The target was PatD, a heterocyst frequency control protein from cyanobacteria.

Target sequence, possibly one domain of the protein: MLPLSKRQEYQEFQQALEQLHSRIDATDLEIVAIKAAFQDVKQLFTSQIANLSAEEIAPDNASRWQSIQTEIHKQMRLLETEMLRLQAARSSATSKARASGISDRLKILIQYCEALL

Starting nanobody (VHH): QVQLVESGGGLVQAGGSLRLSCAASGRTSTISIMGWFRQAPGKEREFVAAINLSDGSTYYADSVKGRFTISRDNAKNTVYLQMNSLKPEDTAVYYCAAKLTADTDPADADMYLYWGQGTQVTVSS

Backbone model:
């Protein structure tokens, strides 16, 4: 179990991911709103998640926490690339296909957060 | 969000066979790898076998290669471990496990997010 401060940071991050996921899954893609929700996710990741340390994590859980944290970093880099590709899409069909890939990525990120909480 | 239920364990004589099943339910669409680990009393949990649910690639621990076969039925969200030529050393609790990504080491237990309750396999001499 994570210390209270780390739990709160992952909870806020998960909430931002869920809000972005909701917009990505919407019938009509509102790109301005999606971009804003993604900026919220990036801000929380950079300010609250990216530099968390193993401090105060029980030794038995630290290796698993570090492995999941490393995966979250990788998934965030992939998400950023996919968000740029969504913004560059020129057709509704391309937008829908790229949004579907982003939706899958967000589910993975949310499940990693849930595993730590 | 994902539940794994093992079945098929039991008591068998050396040289015999067993088939383990692992049924997955819940939010399974994000699962890329399902695998089996085992733990004998007083020993660390060890990797046995894994399968990539997308492309069917399989991975085996050296101690079970040629004797165990992992397979999948994606329509049933179920993975199987066929265990042949069983030895007393195979006696353990066998755990089914699932991980979200295929690009990390399938033998690294830390990356498996979901685990079953385990099923006992006992091989008598």
């Amino acid at each position: 179990m994570l210390p209270l401060s780390k739990r709160q940071e992952y909870q806020e991050f998960q909430q931002a991911l869920e809000q972005l996921h909701s917009r990505i899954d919407a019938t009509d893609l509102e790109i301005v709103a999606i971009k804003a929700a993604f900026q919220d996710v990036k801000q929380l990741f950079t300010s609250q998640i990216a530099n968390l340390s193993a401090e105060e994590i029980a030794p038995d859980n630290a290796s698993r926490w570090q492995s999941i944290q490393t995966e979250i970093h990788k998934q965030m880099r992939l998400l950023e690339t996919e968000m740029l590709r969504l913004q560059a899409a020129r057709s509704s069909a391309t937008s829908k296909a790229r949004a579907s890939g982003i939706s899958d990525r967000l589910k993975i990120l949310i499940q990693y957060c849930e595993a730590l909480l | 969000q994902v539940q794994l239920v093992e079945s098929g364990g039991g008591l068998v004589q050396a040289g015999g066979s067993l088939r383990l099943s692992c049924a997955a339910s819940g939010r399974t669409s994000t699962i890329s790898i399902m695998g089996w680990f085992r733990q004998a009393p007083g020993k660390e949990r060890e990797f046995v076998a894994a399968i990539n649910l997308s492309d069917g690639s399989t991975y085996y621990a050296d101690s079970v290669k040629g004797r165990f076969t992992i397979s999948r039925d994606n329509a049933k969200n179920t993975v199987y471990l066929q265990m042949n030529s069983l030895k007393p050393e195979d006696t353990a609790v066998y755990y089914c496990a699932a991980k979200l990504t295929a690009d990390t080491d399938p033998a690294d237990a830390d990356m498996y997010l979901y685990w079953g309750q385990g099923t006992q396999v006992t091989v008598s001499s």

The site was a helical surface spanning target Ser63 to Lys74 and Lys107 to Ala115, contacted mainly by the nanobody's CDR3 loop. Residues are numbered sequentially along each chain, not by an antibody scheme. All structures and binding outcomes here were computed, and none was measured in an assay.

## Mutant 1

Binder Leu100 was changed to Val, Asp110 to Tyr and Tyr114 to Asn. Leu100 had rested on target Ile108, Gln111 and Tyr112, while the other two had hydrogen-bonded to Ser63 and Gln111, respectively. Predicted binding was reduced. No reliable pose emerged to show which mutation was responsible.

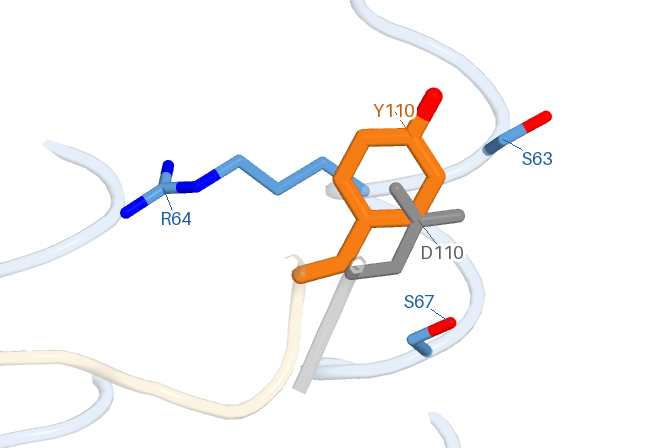
Binder Asp110 to Tyr near target Ser63, Arg64 and Ser67, with the old side chain gray, the new one orange and target residues blue. Dashes in these pictures mark polar contacts in a single prediction; only those that persist from model to model count as bonds in the text.

## Mutant 2

Binder Tyr114, hydrogen-bonded to target Gln111, was changed to His. Predicted binding improved, and the mutation was kept. Histidine preserved that bond, so the gain may have come from adjustments elsewhere, including new packing of binder Thr101 against target Glu71.

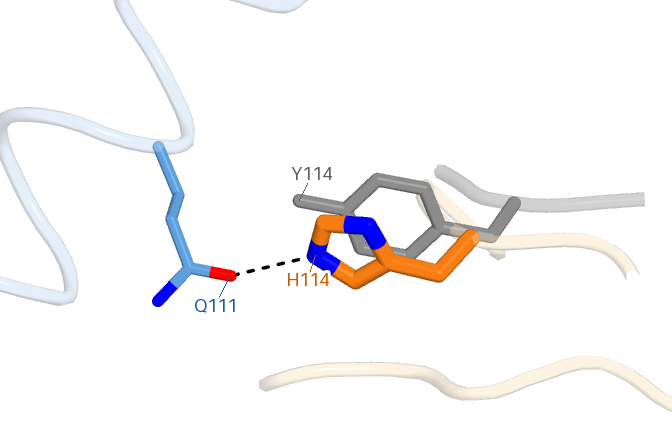
Binder Tyr114 to His beside target Gln111.

## Mutant 3

Binder Asp103, which formed a salt bridge with target Lys74, became Glu. This reduced predicted binding. The bridge survived, but in this pose the longer side chain brought its negative charge near target Glu71, probably causing repulsion.

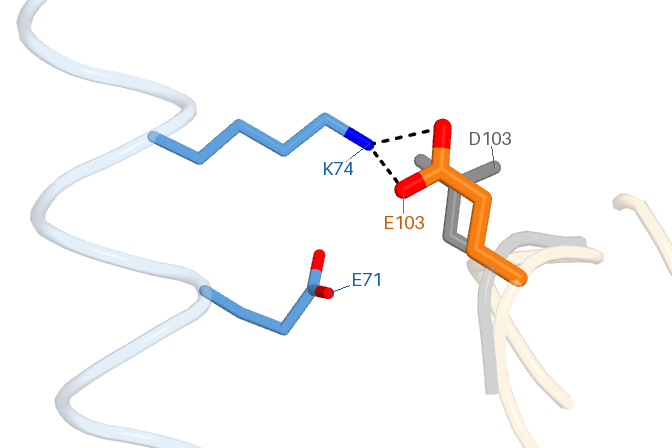
Binder Asp103 to Glu with target Glu71 and Lys74.

## Mutant 4

The binder mutations were Thr101 to Ser, Asp110 to Tyr and Met111 to Leu. On the target, Thr101 had contacted Glu71 and Lys74, Asp110 had touched Arg64, and Met111 had lain against Ser67 and Ile68. Predicted binding improved greatly, making this the best design so far.

The pose shifted. Ser101 hydrogen-bonded to target Glu71 and Gln75, and Tyr110 covered Ser63, Arg64 and Ser67. Leu111 packed against target Ser67, Ile68 and Glu71, with a backbone hydrogen bond to Tyr112. Binder Asp103 now reached target Leu78 and formed a salt bridge with Arg105, while binder Thr104 hydrogen-bonded to Glu71. This wider network probably explained the gain, though no single mutation could be credited.

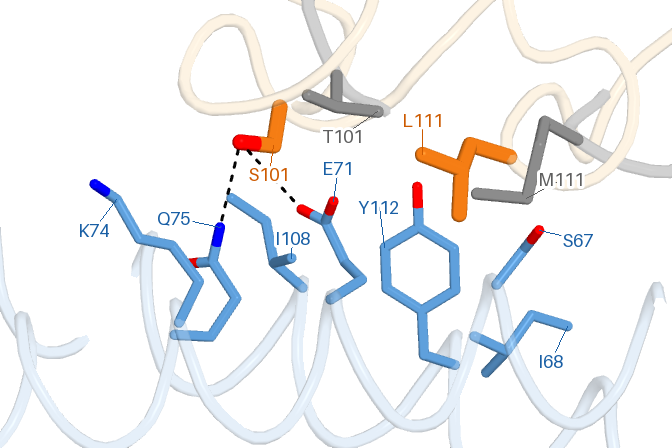
Binder Met111 to Leu and Thr101 to Ser among target Ser67, Ile68, Glu71, Gln75 and Tyr112.

## Mutant 5

Binder Leu100 went to Phe, Thr104 to Val, Leu111 to Ser and Leu113 to Tyr. All three leucines had contacted target Tyr112, and Thr104 had bonded to Glu71. Predicted binding fell sharply, and no dependable pose was found. Disrupted leucine packing and the missing threonine hydroxyl were both plausible causes.

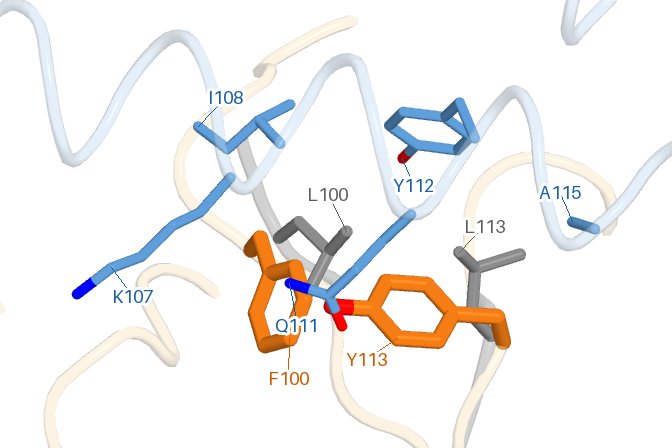
Binder Leu113 to Tyr and Leu100 to Phe, laid onto the earlier pose near target Ile108, Gln111, Tyr112 and Ala115.

## Mutant 6

This mutant took binder Ser101 to Thr, Thr104 to Gly and Tyr110 to Lys. The first two had hydrogen-bonded to target Glu71, and the tyrosine had covered Ser63, Arg64 and Ser67. Predicted binding was greatly reduced. The nanobody could not be placed reliably, but glycine may have loosened the loop, and target Arg64 may have repelled the lysine.

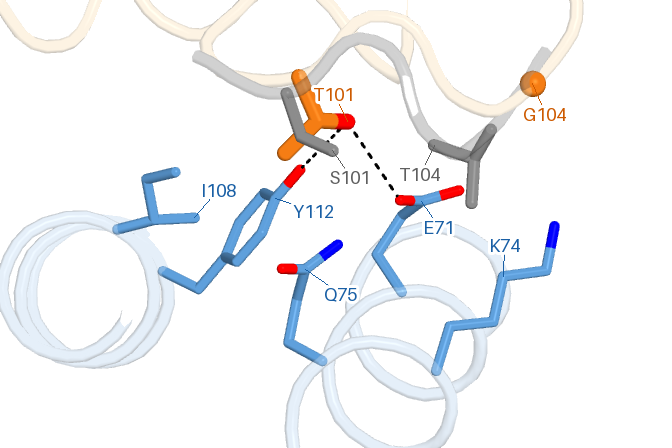
Binder Ser101 to Thr and Thr104 to Gly near target Glu71, Lys74 and Gln75.

## Mutant 7

Binder Asp103 was changed to Asn. It had touched target Lys74 and Leu78, hydrogen-bonded to Gln75 and paired with Arg105. A large reduction in predicted binding followed. Only the Leu78 contact remained, and because Asn is similar in size but neutral, the lost charge was the likely cause.

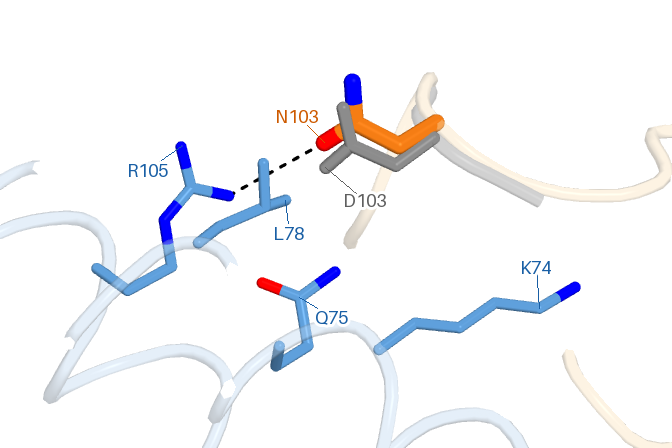
Binder Asp103 to Asn with target Lys74, Gln75, Leu78 and Arg105.

## Mutant 8

Binder Ser101 was changed to Met, Tyr110 to Ser, Leu111 to His and His114 to Tyr. The first three had made contacts along target Ser63 to Gln75, whereas His114 had only grazed Gln111. Predicted binding dropped steeply. Met101 lacked serine's hydrogen bonds, Ser110 and His111 traded packing for bonds to target Ser67, and the bridge to target Arg105 disappeared. The new contacts apparently could not repay these losses.

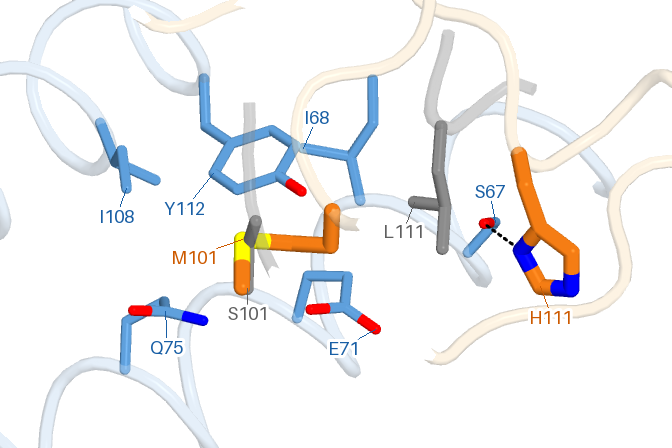
Binder Ser101 to Met and Leu111 to His near target Ser67, Ile68, Glu71, Gln75 and Ile108.

## Mutant 9

The binder mutations were Asp103 to Asn, Ala107 to Ile and Tyr110 to Lys. Asp103 had paired with target Arg105, Tyr110 had lain against Arg64, and Ala107 had no consistent partner. Predicted binding was much reduced, with no trustworthy pose. Asn103 had been damaging alone and may have sufficed here.

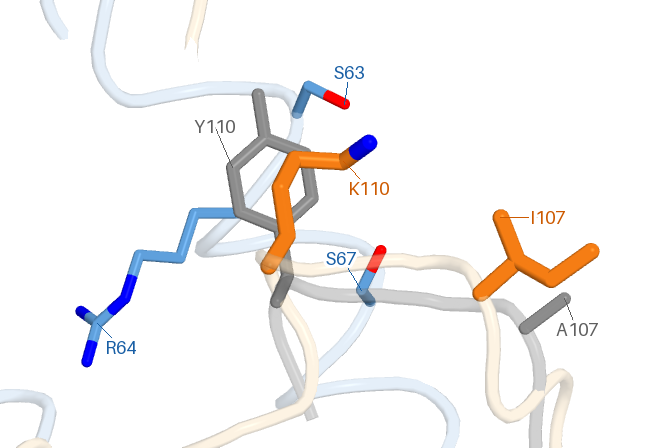
Binder Tyr110 to Lys and Ala107 to Ile with target Ser63, Arg64 and Ser67.

## Mutant 10

Binder Leu100, seated on target Ile108, Gln111 and Tyr112, became Tyr. This greatly reduced predicted binding. Tyrosine kept those contacts and added a hydrogen bond to Gln111, but binder Asp103 lost target Leu78 and Arg105. The larger ring probably displaced the neighboring part of the loop.

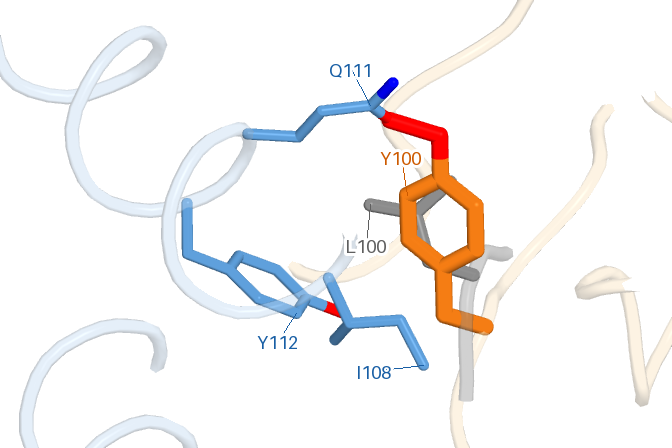
Binder Leu100 to Tyr against target Ile108, Gln111 and Tyr112.

## Mutant 11

Binder Leu100 went to Glu, Ser101 to Asn, Thr104 to Leu and Asp108 to Ala. Leu100 had packed around target Ile108, Ser101 and Thr104 had bonded to Glu71, and Asp108 had bonded to Ser67. Predicted binding was strongly reduced. The nanobody adopted a different pose, with Asn101 on target Asn51 and Leu104 on Ala50, suggesting that too few anchors remained at the original site.

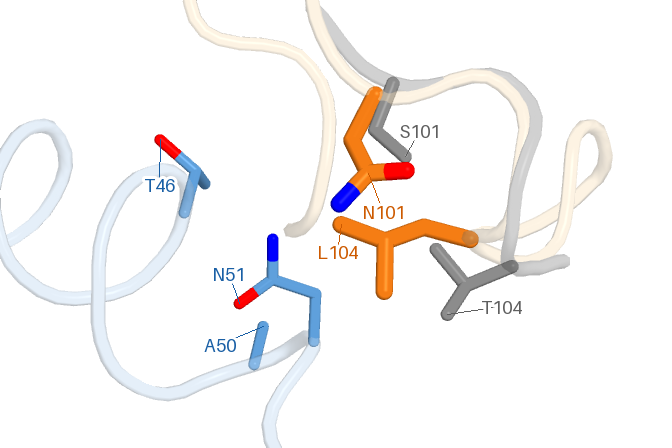
Binder Thr104 to Leu and Ser101 to Asn near target Thr46, Ala50 and Asn51, with the old binder laid onto the new pose.

## Mutant 12

Binder Asp103 and Asp108 were both changed to Ser, Tyr110 to Asn and Leu113 to Ile. Their target partners had included Arg105, Ser67, Arg64 and Tyr112, respectively. The reduction in predicted binding was large. In a shifted pose, Ile113 kept leucine's contacts and Asn110 bonded to target Ser63 and Ser67, but Ser103 reached only Lys74 and Ser108 had no lasting contact. Losing the two acids probably contributed.

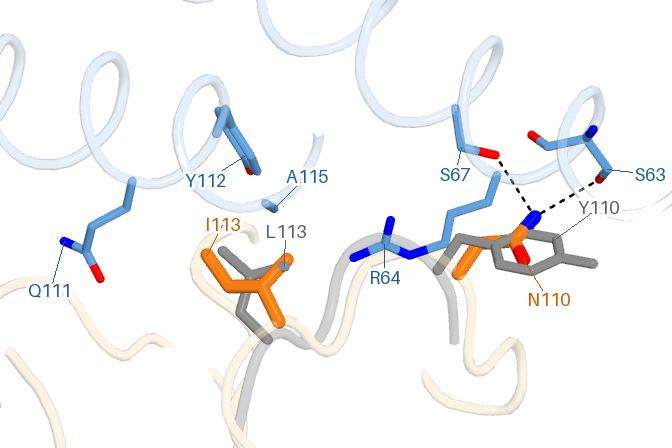
Binder Tyr110 to Asn and Leu113 to Ile with target Ser63, Arg64, Ser67, Gln111, Tyr112 and Ala115.

## Mutant 13

This mutant took binder Leu100 to Phe, Ser101 to Arg and Asp108 to Glu. Leu100 had rested on target Ile108, Ser101 had bonded to Glu71 and Gln75, and Asp108 to Ser67. Predicted binding fell heavily. No pose was convincing, so crowding by the three larger side chains remained a guess.

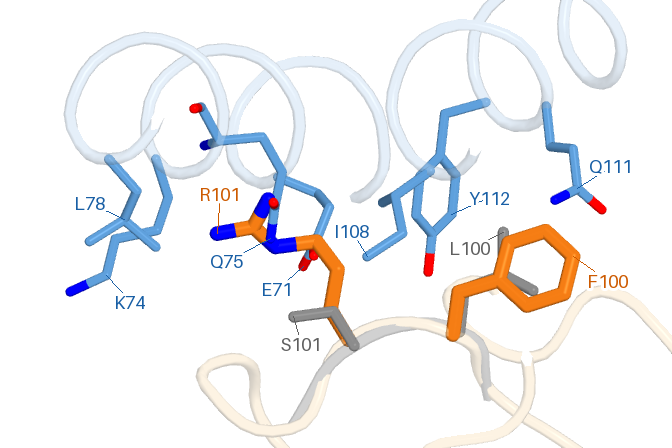
Binder Ser101 to Arg and Leu100 to Phe, laid onto the earlier pose near target Glu71, Gln75, Ile108 and Tyr112.

## Mutant 14

Binder Ser101 was changed to Arg, Asp108 to Gly and Leu113 to Ile. Their target contacts had included Glu71, Ser67 and Tyr112, respectively. Predicted binding was greatly reduced. All three contacts vanished, and Arg101 sat near target Arg105, which lost its bridge to binder Asp103. Repulsion between the arginines was a likely factor.

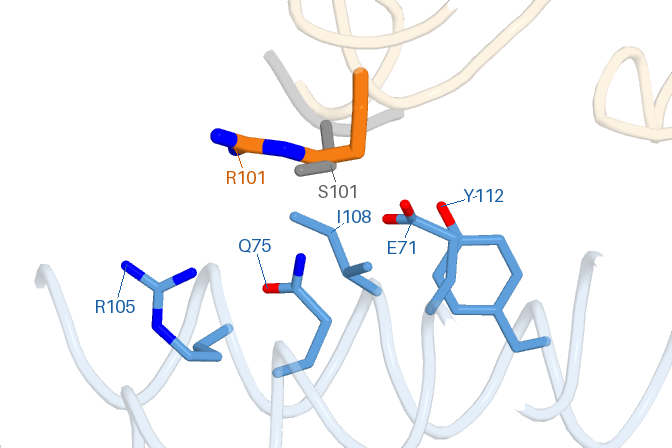
Binder Ser101 to Arg among target Glu71, Gln75, Arg105, Ile108 and Tyr112.

## Mutant 15

Binder Arg27 went to Glu and Thr30 to Ser in CDR1, alongside Leu100 to Val and Asp103 to Glu. The CDR1 pair had made little target contact, Leu100 had covered Ile108, Gln111 and Tyr112, and Asp103 had engaged Lys74, Gln75, Leu78 and Arg105. Predicted binding improved, and all four were kept.

Val100 preserved the packing, and Glu103 held target Gln75, Leu78 and Arg105. Binder Ser101 exchanged its bond to target Gln75 for one to Tyr112. Unlike in mutant 3, Glu103 avoided target Glu71, probably because the pose had since shifted. The contacts did not clearly explain the gain.

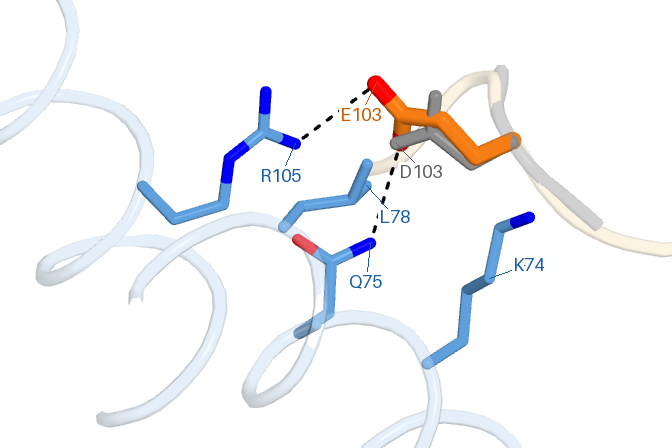
Binder Asp103 to Glu with target Lys74, Gln75, Leu78 and Arg105.

## The resulting design

Mutant 15 was the best overall, with predicted binding greatly improved over the start. It combined the mutations of mutants 2, 4 and 15.

Final sequence: QVQLVESGGGLVQAGGSLRLSCAASGETSSISIMGWFRQAPGKEREFVAAINLSDGSTYYADSVKGRFTISRDNAKNTVYLQMNSLKPEDTAVYYCAAKVSAETDPADAYLYLHWGQGTQVTVSS

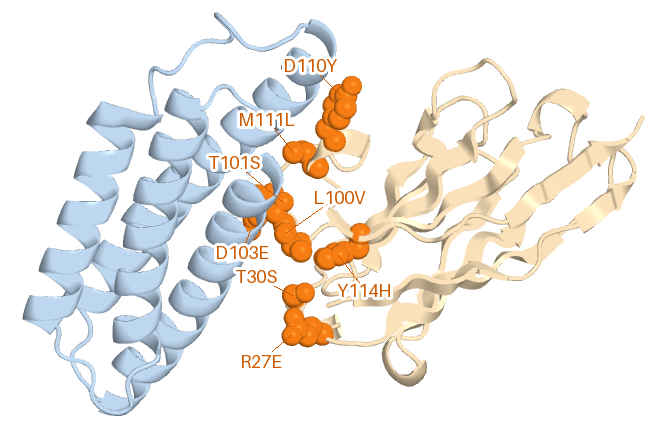
The whole final complex, with the target pale blue, the binder pale orange and side chains that differ from the start as orange spheres.

The predictions favored an interface carried by CDR3. On the binder, they favored an acid at 103 facing target Arg105, and small hydroxyl side chains at 101 and 104 bonding to target Glu71. Aliphatic residues at binder 100, 111 and 113 suited the largely nonpolar surface around target Ile68, Ile108 and Tyr112. Binder Tyr110 and Asp108 completed the interface near target Ser67.

The clearest changes to avoid were neutralizing binder 103 and placing a bulky tyrosine at 100, each tested alone. Large or positive residues at 101, polar ones at 111 and lysine at 110 were also disfavored, though they were tested only alongside other mutations.